Nanobody design against a Thermomonosporaceae thioesterase family protein

Target sequence (possibly one domain of the protein): MGSPEAFFTVDGDAFVPGRQALGPWGAEVMNGRVVGAIAARTLERDHGDPALLPARLTVDLLRPAAMAPLTVTTSLVREGRRIRVADAELHQNGKLIARVTTVFLRRSAEPPGDVWAPNDPLQAPLPSPTDSIDDGSVFMVAFSENEDGAKRHDLIWEGAERHSAWLREVRPLVEGEELTPFIRVALAGDIISPLTNWGSEGLQFINADYTIALSRLPDGPDIAMQALKHLSADGISTGSATLFDHRGPIGTCTVIALANTAADFTIADR

Starting nanobody sequence: QVQLVESGGGLVQVGGSLRLSCVVSGSAFSSLSVGWYRQAPGKRREMVADILGGGGIDYAGSVKGRFTISRDNAKKTSYLQMNNVKPEDTGVYYCRLYFFSSYWGQGTQVTVSS

The predicted pose of the binder on its target:
């Protein structure tokens, strides 16, 4: 097994994408999940604290990110004893391509009493140690629920069933840096769009955002996502999912997306 | 189950042409990226050409202008047209289907002779 190449290298103030950062939307279009992740990495480095949970990450994907150097600038929005809010802006060639916010919350003791919580266990089994690809990484194992439990897919989801996946990122985000639990969540979060939007005709939506809300960071490298809801009207969808680690639920994720079919390119030329 | 079946390999003279085909069954096709990779004896597998799910196309520098990748979504088939082949094009050519994870064909041998 060779070592996976990082998504980015650093050149001065810029993050330079490698080919592995390429997304599925165009020959020179960066994957949205690494856009969110490099913002999360920078927010955590600039404004994080071990006593504070990065409890919410909101990523607005304003323009397609090119396969070109990008910069991340952060600013502190609020500094309080129990809450910190920081923003990131991502630019390429002087254009704002993404806006990102992280809300950090101080950990404390659990309050007394009980609050209703759903009992909706993840049915997808853990990936096997033999799940790998030729470059020696296991990124994602996809599942759908049916009457007989979780059905594993050889490659990607099919059909209009309830989808789920286990994810393990083994590729460094930035060369020479280890993935933190928060970065792993940020890399996973963009997958909510294909997870909740994949239907009988494949993937017919492209997301404009995603938001992750956590009560705790994941233990270990494996994160699961299980679709909870998909709603659509007039070419606009919303989706939600639960995030898991091996110990159970860790948070939720939401997404909004636009219809994006082959016919849309023809219509858009008008 | 997903199957990728390459065909069209064989012996070709330097300067000649060859067309490889990869038929995909058991999976959705049009939303996924497809590619051709090759492995020469004693070397690592390398990308030759990719068509992304969104339609973008990428070529290795060593084949740009000589090779053309295309796809037919209705037939779930990927093609690699190899023109003006050179000795360094010799190797086993693999079809790749991917989005997050990859699936590979068994490969087809291309041998360029002088």
């Amino acid at each position: 097994m060779g070592s996976p190449e990082a998504f980015f290298t650093v050149d001065g103030d810029a993050f330079v994408p490698g080919r592995q950062a390429l997304g599925p939307w165009g020959a020179e279009v960066m994957n949205g999940r690494v856009v969110g992740a490099i913002a999360a990495r920078t927010l955590e480095r600039d404004h994080g604290d071990p006593a504070l949970l990065p409890a919410r990450l909101t990523v607005d994907l304003l323009r397609p990110a090119a396969m070109a150097p990008l910069t991340v600038t952060t600013s502190l929005v609020r500094e309080g004893r129990r809450i910190r809010v920081a923003d990131a802006e991502l630019h390429q060639n002087g254009k704002l391509i993404a806006r990102v916010t992280t809300v950090f919350l101080r950990r404390s003791a659990e309050p007394p009493g009980d609050v209703w919580a759903p009992n909706d266990p993840l049915q997808a089994p853990l990936p096997s140690p033999t799940d790998s690809i030729d470059d020696g990484s296991v990124f994602m194992v996809a599942f759908s629920e049916n009457e007989d439990g979780a059905k594993r897919h050889d490659l990607i989801w099919e059909g209009a069933e309830r989808h789920s996946a286990w994810l393990r990122e083994v590729r460094p985000l930035v060369e020479g840096e280890e993935l933190t639990p928060f970065i792993r969540v940020a890399l996973a979060g963009d997958i909510i769009s294909p997870l909740t939007n994949w239907g009988s005709e494949g993937l017919q939506f492209i997301n404009a955002d995603y938001t992750i809300a956590l009560s705790r960071l994941p233990d270990g490298p494996d994160i699961a996502m299980q679709a909870l809801k998909h709603l659509s009207a007039d070419g606009i969808s919303t989706g939600s999912a639960t995030l898991f680690d091996h110990r159970g639920p860790i948070g939720t994720c939401t997404v909004i997306a636009l219809a994006n079919t082959a016919a849309d390119f023809t219509i858009a030329d008008r | 189950q997903v199957q990728l079946v390459e065909s069209g390999g064989g012996l070709v003279q330097v300067g000649g042409s060859l067309r490889l085909s990869c038929v995909v069954s058991g999976s959705a096709f049009s939303s996924l990226s497809v590619g051709w990779y090759r492995q020469a004896p004693g070397k690592r597998r390398e990308m030759v050409a990719d068509i992304l799910g969104g339609g973008g196309i990428d070529y290795a520098g060593s084949v740009k202008g000589r090779f053309t990748i295309s796809r037919d979504n209705a037939k779930k088939t990927s093609y690699l047209q190899m023109n003006n082949v050179k000795p360094e094009d010799t190797g086993v050519y693999y079809c790749r289907l991917y989005f997050f994870s990859s699936y590979w064909g068994q490969g087809t041998q291309v041998t360029v002779s002088s």

The site on the target consisted mostly of loops, including Leu22 to Ala27, Asp154 to Glu158 and the region around Trp198 and Leu203. Helices contributed Arg19, Ile191 and Pro194, and a strand contributed Met140. All structures and binding outcomes here came from computation, and none was measured. Residues are numbered sequentially along each chain, not by an antibody scheme.

In the starting model, the binder's CDR1 lay against target Ile156, Glu158 and Trp198. CDR2 met the loop around target Pro24 and formed salt bridges to Arg19, while CDR3 rested on a largely hydrophobic surface. Each candidate was made from the current lead, initially this starting design, and compared with it. Mutations always refer to the binder.

Candidate 1. With Leu97→Gln in CDR3, predicted affinity for the target decreased. Leu97 had packed against target Leu155, whereas the variant could not be placed reliably on the target. Glutamine is about as long as leucine but ends in a polar amide, which probably made a poor partner for a hydrocarbon side chain. The starting design remained the lead.

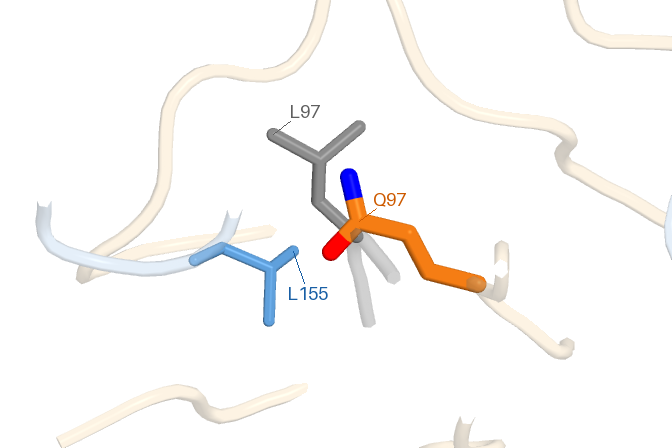
Leu97→Gln beside target Leu155, with the old side chain in gray, the new one in orange and target residues in blue. Throughout, dashed lines are the polar contacts of just the one model drawn; the description keeps to bonds found in a majority of the models.

Candidate 2. Swapped into the current lead, Ser31→Met in CDR1 with Gly53→Trp and Ile57→Phe in CDR2 did not appreciably alter predicted binding. Met31 still leaned on target Trp198 but lacked the serine's hydrogen bond to the Leu203 backbone. Trp53 covered target Pro24, Trp25 and Leu203, where glycine had only grazed Pro24, and position 57 stayed marginal. Elsewhere some contacts formed, but binder Phe99 lost target Pro24 and Phe100 lost Pro194. Gains and losses may have cancelled, and the mutations were not kept.

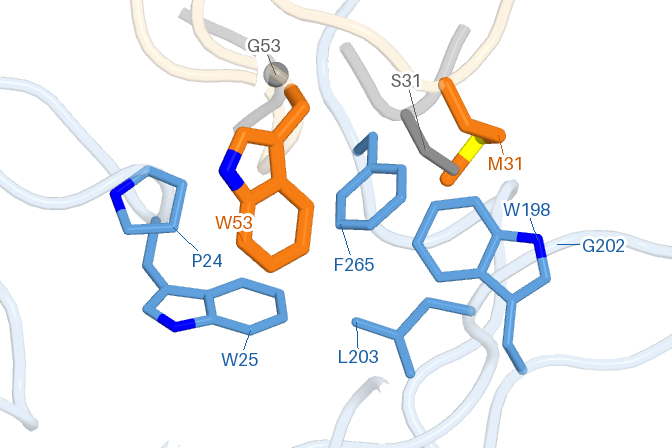
Ser31→Met and Gly53→Trp, shown with target Pro24, Trp25, Trp198 and Leu203.

Candidate 3. Tyr103→Asn in CDR3 was expected to leave the strength of the complex essentially unchanged. The tyrosine had only brushed target Leu155, and the asparagine made similarly faint contact with Asp154 and Leu155, as suited a peripheral position. The salt bridge from binder Asp50 to target Arg19 also disappeared without evident cost. The lead stayed as it was.

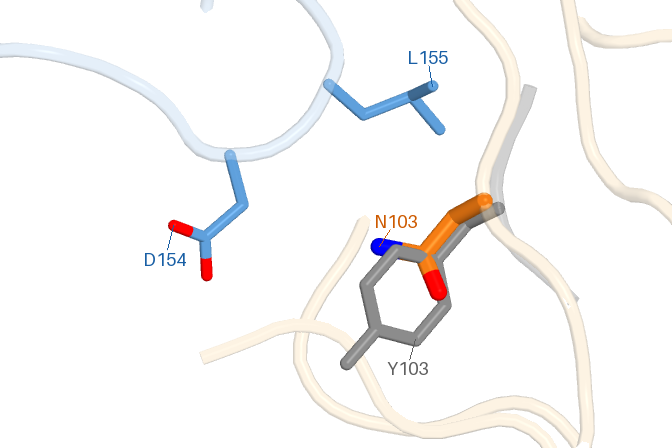
Tyr103→Asn near target Asp154 and Leu155.

Candidate 4. The Gly53→Val variant's predicted affinity was maintained. Valine turned a glancing contact into packing on target Pro24 and Trp25, with a backbone hydrogen bond to Pro24. Binder Leu32 also reached target Leu155, while Asp58 lost its salt bridge to Arg19. Position 53 thus had room for a hydrophobic side chain, but the added contacts brought no net benefit, and valine was not adopted.

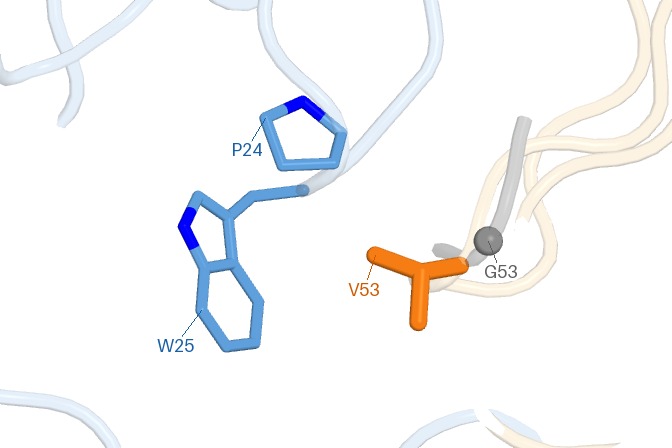
Gly53→Val beside target Pro24 and Trp25.

Candidate 5. Introducing Ser31→Tyr with the CDR3 mutations Phe99→Met, Phe100→Met and Ser102→Leu impaired predicted binding. In the lead, Phe99 had rested on target Pro24, Trp198 and Leu203, and Phe100 on Phe139, Met140, Ile191 and Pro194. Ser31 had hydrogen-bonded to the target, while Ser102 was peripheral. No dependable complex emerged for the variant, which was set aside. Flexible methionines may have filled this surface less well than rigid rings, although no single mutation could be blamed.

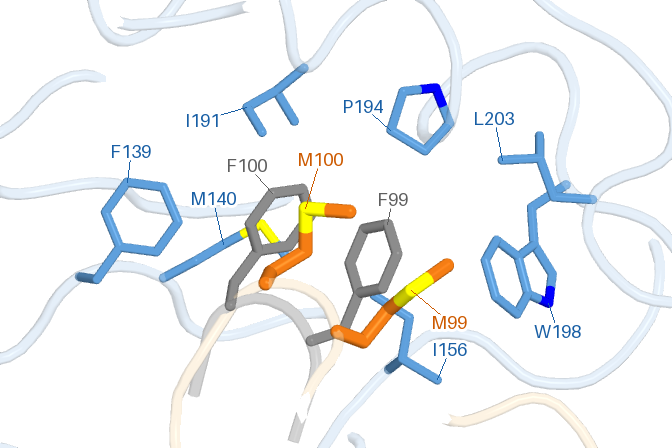
Phe99→Met and Phe100→Met, shown with target Phe139, Met140, Ile191, Pro194, Trp198 and Leu203.

Candidate 6. Ser31→Tyr, now with Gly56→Glu and Asp58→Phe in CDR2, was expected to leave the complex about as strong as before. The binder shifted, and Tyr31 traded the serine's contacts with target Trp198 and Leu203 for a hydrogen bond to Glu201 and packing on Glu201 and Gly202. Glu56 made little contact, Phe58 lay against target Gly26, and both salt bridges to Arg19 vanished. New packing on target Trp25 and Leu155 may have compensated. The candidate was not kept, but it suggested that those salt bridges were replaceable.

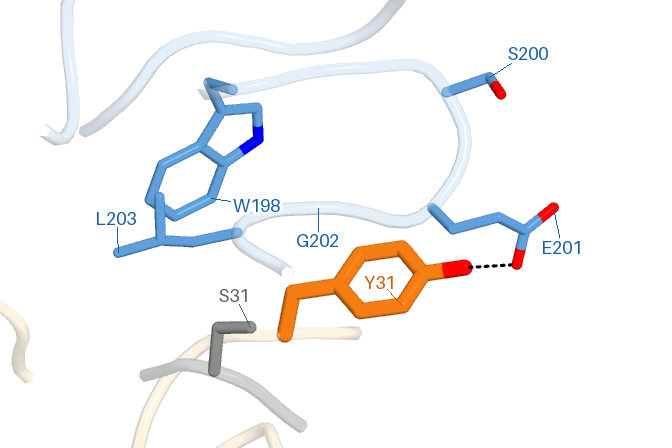
Ser31→Tyr among target Trp198, Glu201, Gly202 and Leu203.

Candidate 7. For the variant carrying Ser31→Arg, Gly53→Asp, Phe99→Asn and Ser101→Tyr, predicted affinity decreased. Its position on the target was uncertain, so only the old contacts offered clues. The mutations removed the Phe99 ring, replaced the serines that had hydrogen-bonded to the backbones of target Leu203 and Met140, and put a charge where glycine had skimmed Pro24. Making a hydrophobic interface more polar was a plausible cause. The lead was unchanged.

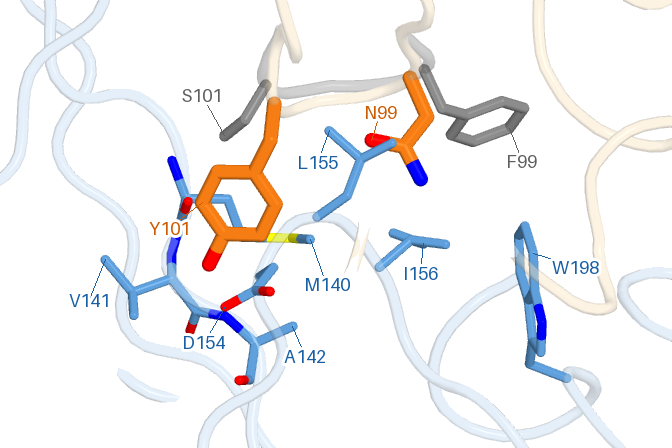
Ser101→Tyr and Phe99→Asn, overlaid on the earlier design's pose near target Met140, Leu155, Ile156 and Trp198.

Candidate 8. Placed in the current lead, Leu32→Val, Leu52→Val, Gly53→Glu and Tyr103→Asp impaired modelled binding. Leu32 in CDR1 had packed on target Ile156, and Leu52 in CDR2 on Leu22 and Gly26, while positions 53 and 103 had made only light contact. The variant found no convincing binding position and was dropped. The shorter valines may have fallen short of their partners, though the new negative charges could also have contributed.

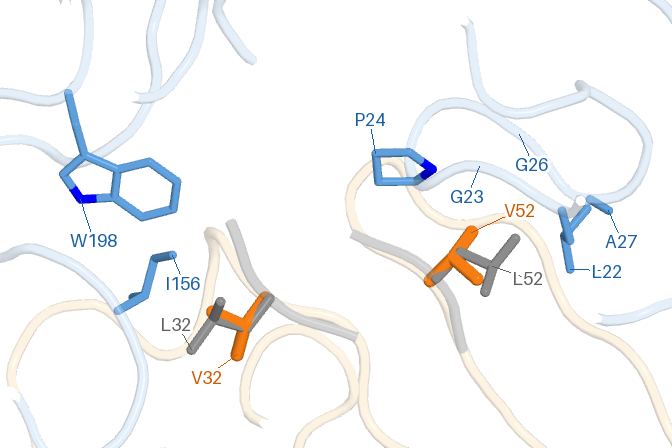
Leu32→Val and Leu52→Val, overlaid on the earlier design's pose near target Leu22, Gly26 and Ile156.

Candidate 9. Leu32→Tyr, Ser33→Leu, Gly56→Asp and Phe100→Leu were together expected to strengthen the complex. Tyr32 kept target Ile156, added Leu155 and Trp198, and hydrogen-bonded to Glu158. Tyrosine plausibly suited this spot because its ring can cover nonpolar residues while its hydroxyl reaches an acid. Asp56 packed on target Ala27 and hydrogen-bonded to its backbone, whereas Leu33, like the serine, made no steady contact. Leu100 retained target Met140 and Ile191 but gave up Phe139 and Pro194, and hydrogen bonds from binder Gly54 and Ser101 were lost. The credit belonged to the group, and all four mutations entered the new lead.

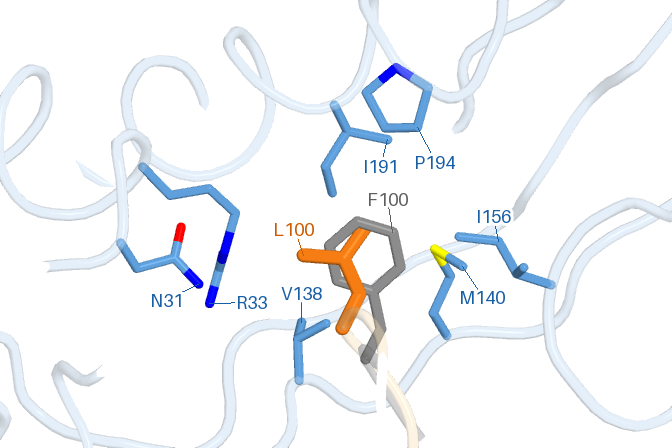
Phe100→Leu, shown with target Val138, Met140, Ile156, Ile191 and Pro194.

Candidate 10. With Ser27→Gly, Tyr32→Glu, Phe99→Asn and Ser101→Ala, predicted affinity decreased sharply. Both serines had been marginal in the current lead, but Tyr32 and Phe99 had shared the hydrophobic surface around target Ile156 and Trp198. The variant could not be docked with any certainty. Losing both rings was the likeliest explanation, perhaps compounded by repulsion between the new Glu32 and target Glu158. None of these mutations was retained.

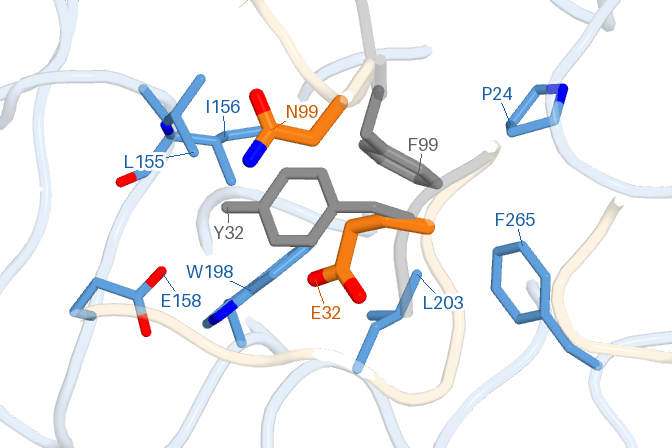
Phe99→Asn and Tyr32→Glu, overlaid on the earlier design's pose near target Pro24, Ile156, Glu158, Trp198 and Leu203.

Candidate 11. Swapped into the current lead, Arg96→Gln at the base of CDR3 impaired predicted binding. Arg96 had made only a faint contact with target Ser137, yet the variant had no well-defined placement. The contacts did not explain this result. The arginine may have supported the loop's shape or supplied a useful charge, and it was retained.

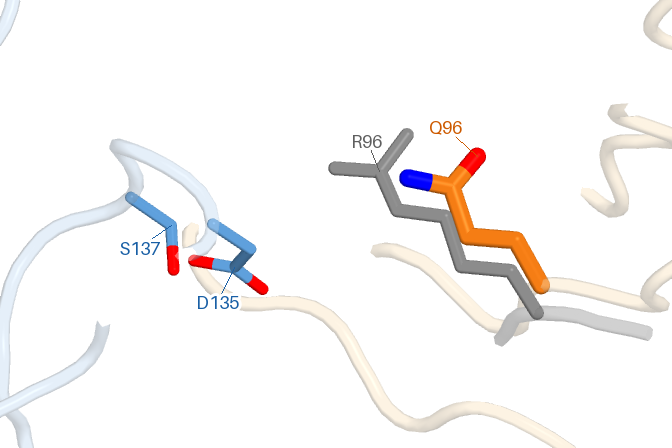
Arg96→Gln near target Asp135 and Ser137.

Candidate 12. The combination of Ser27→Ala, Ser31→Tyr, Asp50→Arg and Leu97→Pro was expected to weaken the complex. No trustworthy arrangement was found, and the lead stood. Arg50 replaced a salt-bridge partner of target Arg19 with a like charge, while Pro97 removed the leucine that packed on Leu155 and may have distorted CDR3. These seemed likelier causes than the peripheral position 27 or Tyr31, which candidate 6 had tolerated, but the effects were not separated.

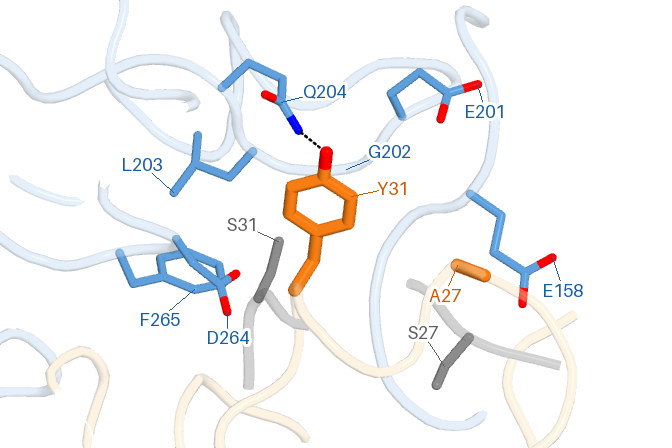
Ser31→Tyr and Ser27→Ala, shown with target Glu158, Glu201, Gly202 and Leu203.

Candidate 13. The Leu52→Phe variant's predicted affinity increased. In the current lead, Leu52 had packed on target Pro24, Trp25 and Gly26. Phenylalanine kept these and extended to Ala27, while binder Leu100 gained contact with target Ile156. A broad, flat ring probably fitted well over a loop whose small residues left its backbone accessible. The gain could be assigned to this lone mutation, and the variant became the lead.

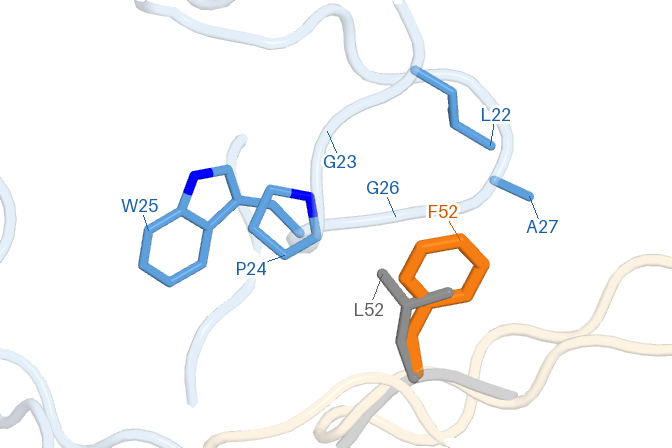
Leu52→Phe against the target loop from Leu22 to Ala27.

Candidate 14. Introduced into the current lead, Leu33→Tyr in CDR1 severely impaired predicted binding. Leu33 had only skimmed target Gly23 and Pro24, and the tyrosine variant could not be positioned reliably. Since serine and leucine had both been accommodated, the larger ring may have crowded the target loop or neighbouring binder residues. Leucine stayed.

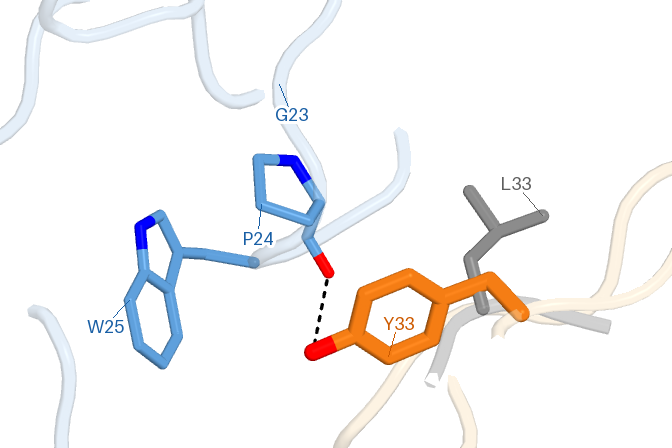
Leu33→Tyr beside target Gly23, Pro24 and Trp25.

Candidate 15. Gly53→Ile, Gly54→Asn and Ser102→Asp were expected to strengthen the complex greatly. Neither glycine had made firm contact in the current lead. Ile53 now packed on target Pro24 and Trp25, with a backbone hydrogen bond to Pro24. Asn54 packed on Trp25 and hydrogen-bonded to its backbone through both main chain and side chain. Binder Leu33 gained packing on target Pro24 and Phe52 on Leu22, while Asp102 stayed peripheral. Replacing the glycines may have steadied CDR2 against the target loop. However, Val53 had made the same contacts as Ile53 without benefit in candidate 4, so isoleucine could not be credited alone. All three mutations were carried forward.

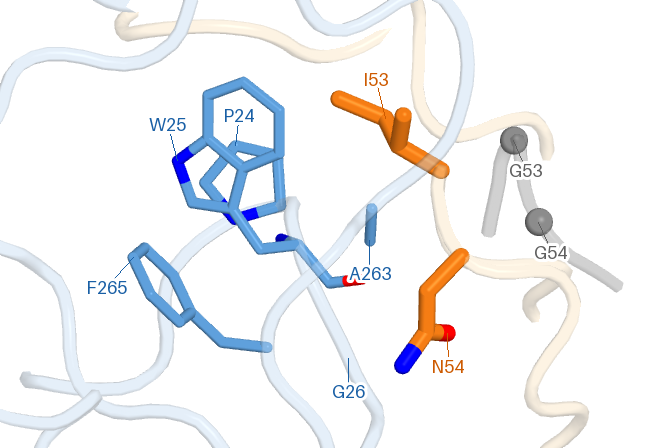
Gly54→Asn and Gly53→Ile, shown with target Pro24, Trp25 and Gly26.

Candidate 15 was the best design overall, with a confidently modelled interface and far stronger predicted binding than the start. It combined Leu32→Tyr, Ser33→Leu, Leu52→Phe, Gly53→Ile, Gly54→Asn, Gly56→Asp, Phe100→Leu and Ser102→Asp.

Final nanobody sequence: QVQLVESGGGLVQVGGSLRLSCVVSGSAFSSYLVGWYRQAPGKRREMVADIFINGDIDYAGSVKGRFTISRDNAKKTSYLQMNNVKPEDTGVYYCRLYFLSDYWGQGTQVTVSS

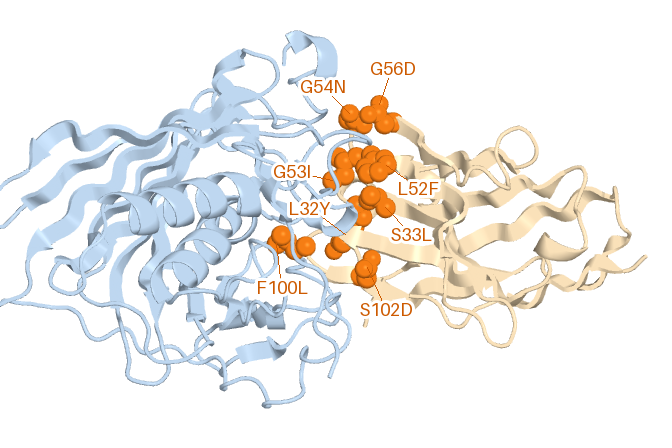
The final complex, with the target in pale blue, the binder in pale orange and side chains that differ from the start as orange spheres.

Taken together, the predictions favored a binder that covered two regions of this target. Along the loop from target Leu22 to Ala27, they favored phenylalanine at binder position 52 and, as parts of combined changes, a branched hydrophobic residue at 53 and backbone-binding polar residues at 54 and 56. On the surface formed by target Met140, Leu155, Ile156, Ile191 and Trp198, they favored tyrosine at binder position 32, leucine at 97, phenylalanine at 99 and a hydrophobic residue such as leucine at 100. Binder Ser31 and the aspartates facing target Arg19 persisted, although their bonds appeared replaceable.

The clearest changes to avoid, each tested alone, were a polar glutamine at 97, glutamine in place of Arg96 and a bulky tyrosine at 33. The predictions also disfavored every candidate that replaced Phe99, put valine or glutamate at 32, shortened 52, placed an acid at 53 or reversed the charge at 50, although those mutations were only tested in combination.